# Ranking minibinder variants against a phage tail assembly protein

A helix-borne methionine stands out among the polar and charged residues of this site on a phage tail assembly protein from Rhodobacterales. The binder facing it has 83 residues. All structures and binding outcomes here are computed, not measured.

Target: MQNPALPSYCKHNTDGDQESVTVTLAKGITVGSEKRKEVTLREPTAGDNMAARQMAKGDNAVHEITLIANLADLSPEEVQTAPMRDYRRLQEALDFFNG

Starting binder, the first lead: QSEFDAAELASYFPPEQLAAFLAGAIARARKRPEVAEGRLRYILRLIEALGEQARDDPEMQREYARLRRLYEELAREAERRRQ

Computed backbone of the complex, before any changes:
């Protein structure tokens, strides 16, 4: 029960030194002038989580968005363009790493 | 309102830890086939905040200068890859 299967729109990448999950988005996020329909989150470390928490100053929603942005090499503003269906997909990918 | 204030944010982040975070962020971005425009602006805002926070610390001013140069190289590379 502690390792549920990933949804069909998530692909777990294990072929490098650092694991990641690639998430296929339904509508996509705005990155620069284009709409991006895939986002890859690298496996977070405790350090990544601490940095995002410090940046968020105790705001849990800002913490999560900032962590996702740092793991995906995006800005928090870019992550915020995600329609809620796509944002939920990103949350599920992050939850996979939390076990 | 929902806008990040890099200077205020950096005040909660010890300068040495912020510098290490930024060095890692730049290194990872250089390895990507393309770098998100928002990510570039975000990194720059944090570097500028580091410089302000560490105004009176010569060691951290050296780190700020190094990060600025690495950022400028990243930004030039990112621009070329969009061509």
């Amino acid at each position: 029960m502690q390792n549920p299967a990933l949804p069909s729109y998530c692909k777990h990448n294990t072929d490098g030194d650092q694991e990641s999950v690639t998430v296929t988005l339904a509508k996509g996020i705005t990155v620069g002038s284009e709409k991006r329909k895939e986002v890859t989150l690298r496996e977070p470390t405790a350090g990544d989580n601490m940095a995002a928490r410090q940046m968020a100053k105790g705001d849990n929603a800002v913490h999560e968005i900032t962590l996702i942005a740092n793991l995906a090499d995006l800005s928090p503003e870019e992550v915020q363009t995600a329609p809620m269906r796509d944002y939920r997909r990103l949350q599920e990918a992050l939850d996979f790493f939390n076990g | 309102q929902s806008e990040f204030d890099a200077a205020e944010l950096a005040s909660y982040f010890p300068p040495e830890q912020l510098a290490a975070f930024l060095a890692g962020a730049i290194a990872r971005a250089r390895k990507r086939p393309e770098v998100a425009e928002g990510r570039l602006r975000y990194i720059l805002r944090l570097i500028e905040a580091l410089g302000e926070q560490a105004r009176d610390d010569p060691e951290m001013q050296r780190e700020y200068a190094r990060l600025r140069r690495l950022y400028e190289e990243l930004a030039r590379e990112a621009e070329r890859r969009r061509q």

## p.Gly38His

Q: What does p.Gly38His do in the binder's third helix?

A: This candidate is predicted to bind far more weakly. Gly38's backbone hydrogen-bonds to target Glu78, whereas the histidine variant has no reliable placement, suggesting little room for a side chain.

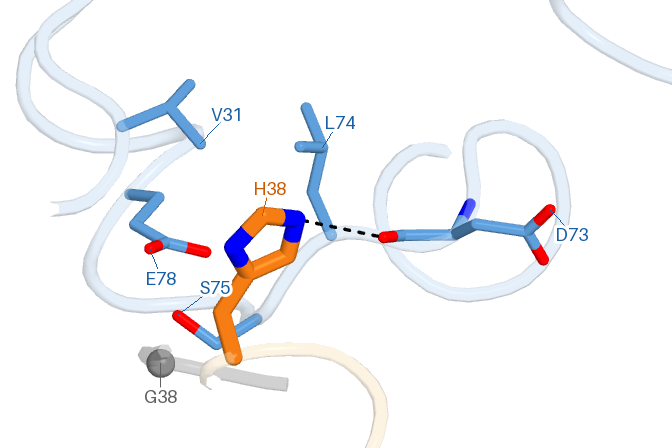
Close-up of p.Gly38His, with the old residue gray, the new orange, and target residues including Glu78 blue. The close-ups each come from a single predicted structure, whose polar contacts are dashed; some don't hold up in repeat predictions, and the text doesn't count them.

## p.Tyr12Asn

Q: How does p.Tyr12Asn fare in the first helix?

A: It is predicted to bind much more tightly and becomes the current lead. Tyrosine rests against target Lys57. Asparagine keeps that contact, touches target Met55, and adds backbone-mediated hydrogen bonds with target Gln54 and Met55. Its short amide seems well matched to the exposed backbone.

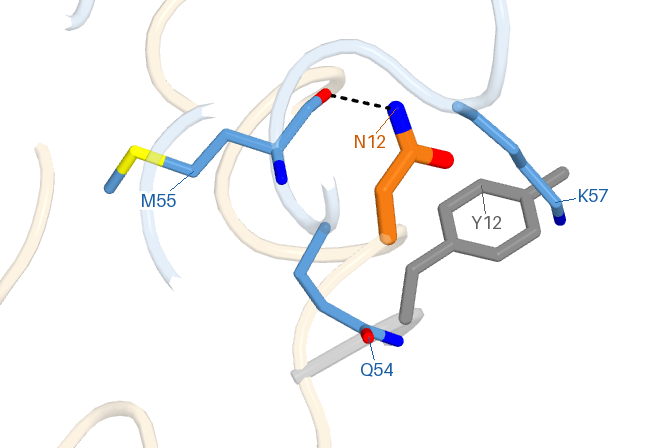
Mutation p.Tyr12Asn beside target Gln54, Met55 and Lys57.

## p.Arg39Tyr

Q: What follows from p.Arg39Tyr in the third helix?

A: A much weaker binder is expected. Arg39 forms a salt bridge with target Asp73 and hydrogen-bonds to target Asn70 and the Leu74 backbone. Tyrosine retains only the packing against Asp73 and Leu74, which apparently cannot replace that polar network.

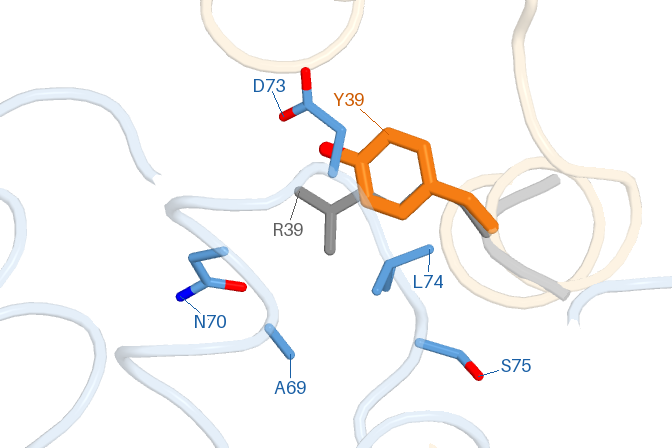
Mutation p.Arg39Tyr with target Asn70, Asp73 and Leu74.

## p.Phe21Gly + p.Glu37Asn

Q: What about p.Phe21Gly + p.Glu37Asn, in the second and third helices?

A: The candidate is predicted to bind far worse. In the current lead, Phe21 lies against target Met55 and Asn70, and Glu37 against target Gly32. The variant's placement is uncertain. Glycine may leave a cavity and loosen its helix, but neither mutation is tested alone.

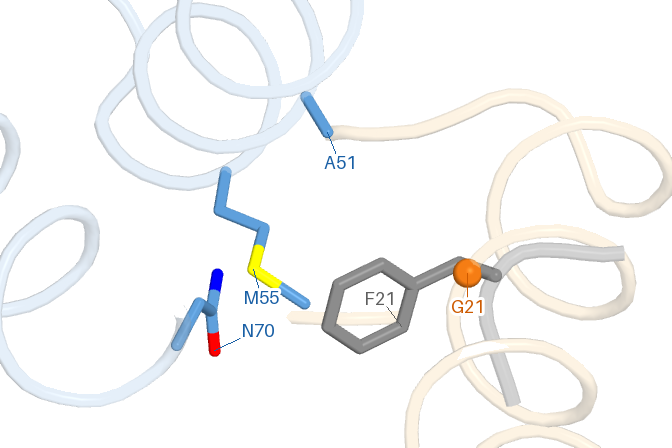
Mutation p.Phe21Gly, overlaid on the earlier pose, near target Ala51, Met55 and Asn70.

## p.Gln1Val

Q: How does p.Gln1Val affect the design at its N-terminus?

A: Predicted binding is about the same, so the current lead stays. Neither residue makes lasting contact with the target.

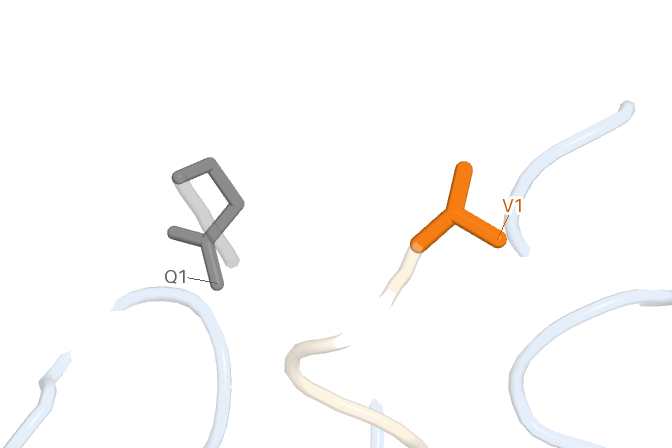
Mutation p.Gln1Val, with the old binder overlaid on the new pose and no target residue close enough to draw.

## p.Arg39Asn + p.Tyr42Val

Q: What happens with p.Arg39Asn + p.Tyr42Val in the third helix?

A: This pair is predicted to bind far more weakly, and no dependable complex emerges. The shorter side chains probably cannot maintain Arg39's network around target Asp73 or Tyr42's packing against target Ser75 and Pro76. Their separate contributions are unknown.

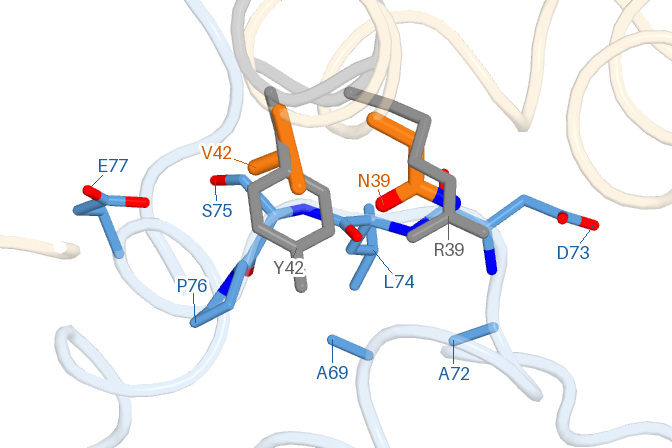
Mutations p.Arg39Asn + p.Tyr42Val, overlaid on the earlier pose, near target Asp73, Ser75 and Pro76.

## p.Arg32Ala

Q: How does p.Arg32Ala fare in the loop after the second helix?

A: It is expected to be a weaker binder. Arg32 pairs with target Asp73 and hydrogen-bonds to the target backbone at Thr40, Leu71 and Ala72. Alanine keeps no stable contact and may simply be too small to reach.

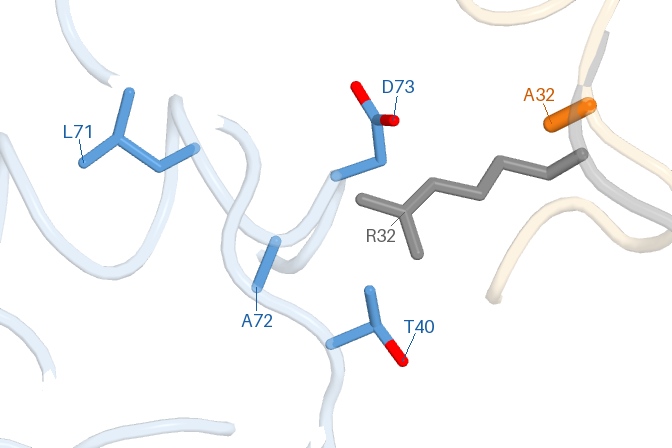
Mutation p.Arg32Ala with target Thr40, Leu71, Ala72 and Asp73.

## p.Phe4Met + p.Ala36Asn

Q: What comes of the loop mutations p.Phe4Met + p.Ala36Asn?

A: The result is predicted to bind worse. Like phenylalanine, Met4 touches target Val62, Ile65, Pro76 and Gln80. Asn36 goes beyond alanine's glancing contacts, meeting target Val31 and hydrogen-bonding to the target's Asp73 backbone. However, binder Arg32 loses bonds to target Thr40 and Leu71. That trade may be unfavorable, though neither mutation can be singled out.

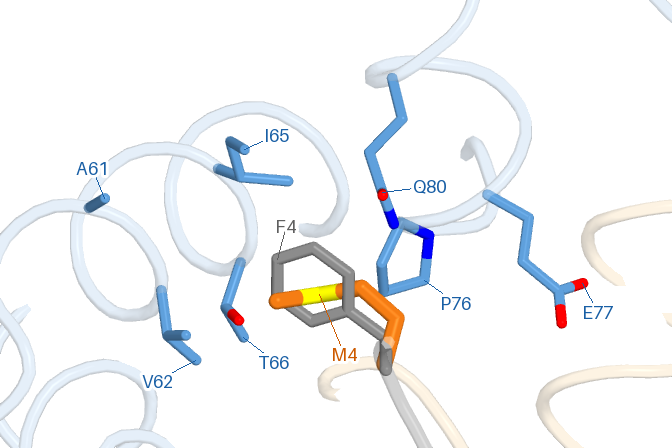
Mutation p.Phe4Met among target Val62, Ile65, Pro76 and Gln80.

## p.Phe4Val

Q: What does p.Phe4Val do in the N-terminal loop?

A: The candidate is predicted to bind more weakly. Valine still reaches target Val62 and Pro76 but loses Ile65 and Gln80, suggesting that this patch needs size as well as hydrophobicity.

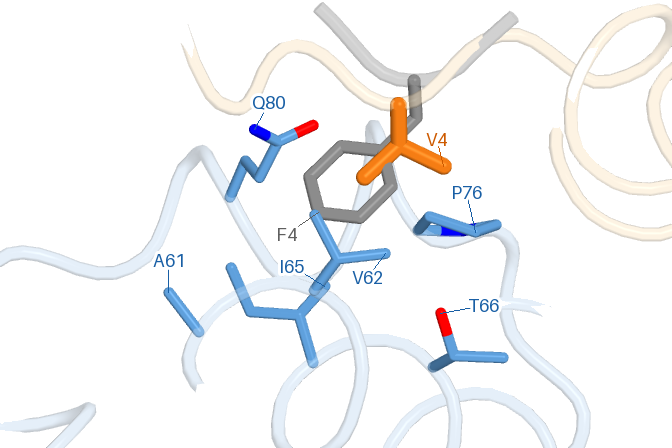
Mutation p.Phe4Val facing target Val62, Ile65, Pro76 and Gln80.

## p.Arg39Gly

Q: How does p.Arg39Gly compare with the current lead?

A: It is expected to be a far weaker binder and cannot be placed with confidence. Glycine removes the side chain linking target Asn70, Asp73 and Leu74, and may also destabilize the third helix.

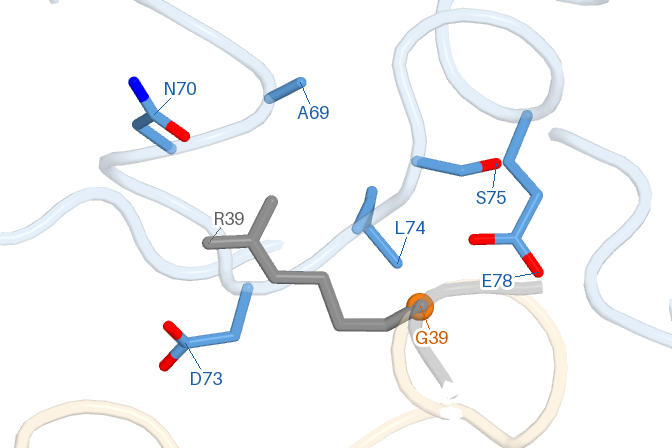
Mutation p.Arg39Gly, overlaid on the earlier pose, near target Asn70, Asp73 and Leu74.

## p.Phe4Gly

Q: What is the effect of p.Phe4Gly?

A: This variant is predicted to bind worse. Glycine leaves the target patch around Val62 and Pro76, and binder Asn12 loses its hydrogen bonds. New salt bridges, from binder Glu8 to target Lys57 and binder Arg28 to target Asp73, apparently do not compensate.

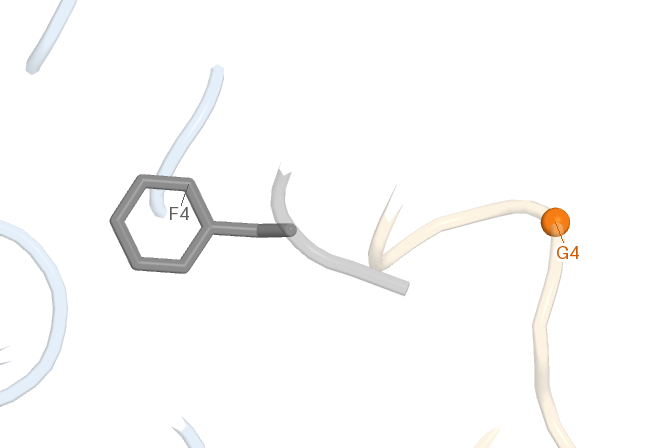
Mutation p.Phe4Gly, with the old binder overlaid on the new pose and no target residue within drawing range.

## p.Arg32Val + p.Leu46Met

Q: What about p.Arg32Val + p.Leu46Met, in a loop and the third helix?

A: The candidate is predicted to bind better, and both mutations carry forward. Val32 gives up arginine's polar bonds but, unlike alanine, stays against target Asp73. Met46 settles against target Met55, which leucine only grazes. Binder Phe21 also gains contact with target Ala51, and binder Glu34 a backbone hydrogen bond with target Arg36. Improved packing may outweigh the lost bonds, but the credit belongs to the pair.

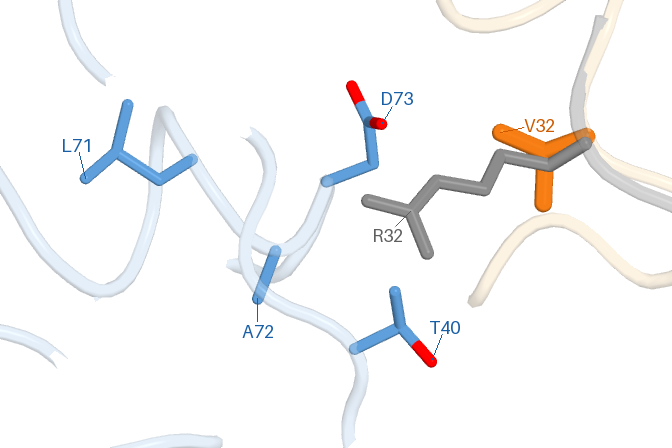
Mutation p.Arg32Val beside target Thr40, Leu71, Ala72 and Asp73.

## p.Arg28Asp

Q: What does the charge reversal p.Arg28Asp do in the second helix?

A: A much weaker binder is expected, with no trustworthy placement. Arg28 lies against target Arg42 despite their like charges, so an acid might seem attractive. The contacts do not settle why it fares poorly; shorter reach or repulsion from target Asp73 may contribute.

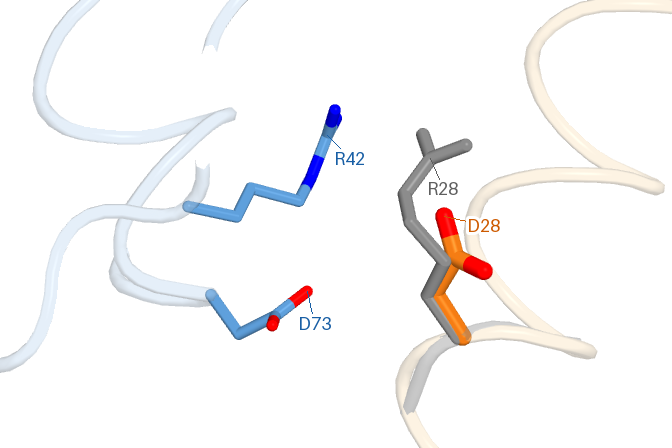
Mutation p.Arg28Asp, overlaid on the earlier pose, near target Arg42 and Asp73.

## p.Ala36Ser

Q: How does p.Ala36Ser fare just before the third helix?

A: It is predicted to bind about equally well and is not kept. Alanine only skims the target, while serine hydrogen-bonds to target Glu78. The new bond may merely repay the cost of displacing water.

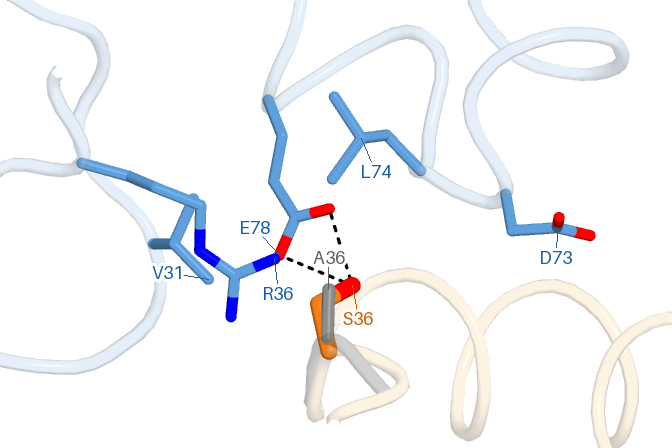
Mutation p.Ala36Ser with target Val31, Asp73 and Glu78.

## p.Phe13Met

Q: What follows from p.Phe13Met in the loop after the first helix?

A: This candidate is predicted to bind more tightly and becomes the current lead. Methionine keeps the contacts with target Ala51 and Met55 but drops Gln54. Elsewhere, binder Arg28 gains a hydrogen bond to target Asn70, while binder Met46 loses its packing against Met55. A flexible side chain may let the surfaces settle together better.

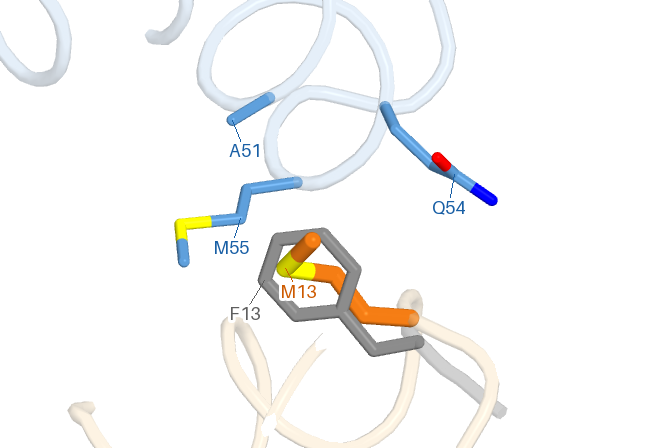
Mutation p.Phe13Met beside target Ala51, Gln54 and Met55.

## p.Glu3Asp + p.Glu37Phe

Q: What happens with p.Glu3Asp + p.Glu37Phe, in the N-terminal loop and third helix?

A: Predicted binding is essentially unchanged, and neither mutation is kept. Glu3 touches target Val62 but sits near the like-charged target Asp59; aspartate loses both interactions, which may cancel out. Binder position 37 only brushes target Val31, Gly32 and Glu78 with either side chain.

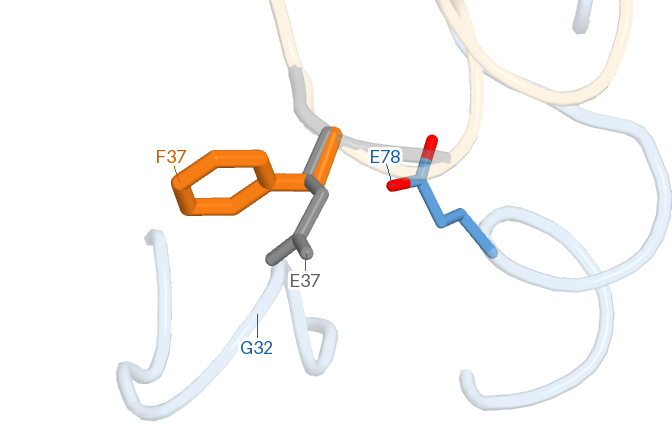
Mutation p.Glu37Phe near target Gly32 and Glu78.

## p.Ala36Trp + p.Arg39Phe

Q: What comes of p.Ala36Trp + p.Arg39Phe, around the start of the third helix?

A: The pair is predicted to bind far worse, with no well-defined complex. Phenylalanine cannot reproduce arginine's polar bonds to target Asn70, Asp73 and Leu74, consistent with the other Arg39 replacements. Tryptophan may also crowd a surface that alanine hardly meets, but its effect is not isolated.

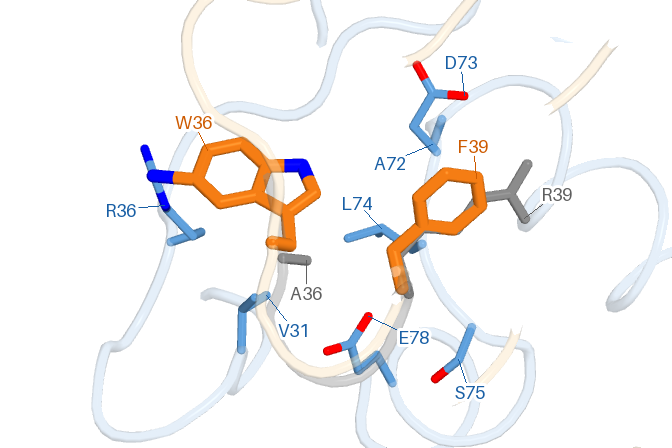
Mutations p.Ala36Trp + p.Arg39Phe, overlaid on the earlier pose, near target Val31, Asp73 and Leu74.

## p.Gly38Glu

Q: How does p.Gly38Glu fare in the third helix?

A: It is predicted to bind more weakly. Glutamate lies against target Glu78 without glycine's backbone hydrogen bond, and binder Arg28 and Tyr42 lose contacts with target Asn70 and Ser75, respectively. As with histidine, added bulk probably hinders a close approach.

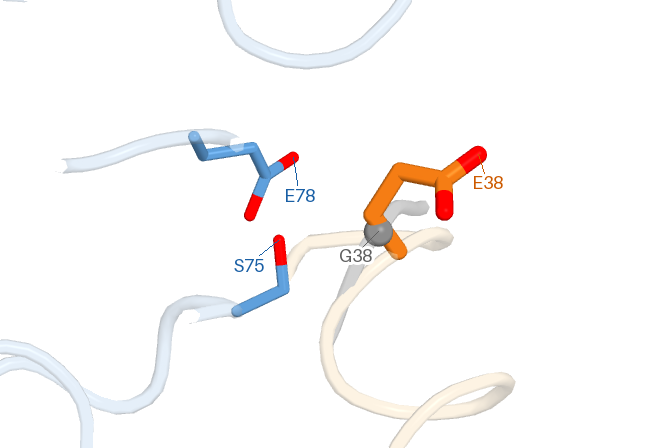
Mutation p.Gly38Glu beside target Ser75 and Glu78.

## p.Tyr12Asn + p.Phe13Met + p.Arg32Val + p.Leu46Met

The best design overall carries these four mutations and is predicted to bind far more tightly than the start.

Final binder: QSEFDAAELASNMPPEQLAAFLAGAIARARKVPEVAEGRLRYILRMIEALGEQARDDPEMQREYARLRRLYEELAREAERRRQ

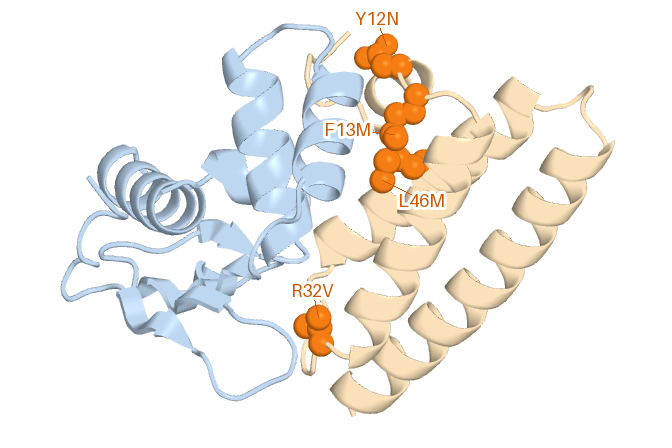
The final complex, with the target pale blue, the binder pale orange, and side chains that differ from the start as orange spheres.

The predictions favor arginine at binder position 39, bonded to target Asn70, Asp73 and Leu74, beside a glycine at 38 whose backbone can reach target Glu78. Around target Met55, they favor a small amide at binder position 12 and flexible methionine at 13. Binder position 4 does best with a large hydrophobic ring spanning target Val62, Ile65, Pro76 and Gln80. Binder Val32 and Met46 are favored as a pair, while Phe21 and Tyr42 supply aromatic packing that seems worth keeping, although neither is changed alone.

The predictions argue against replacing binder Arg39, adding bulk at 38, shrinking Phe4, or placing aspartate at 28 or alanine at 32. An extra hydrogen bond or salt bridge does not by itself ensure tighter predicted binding.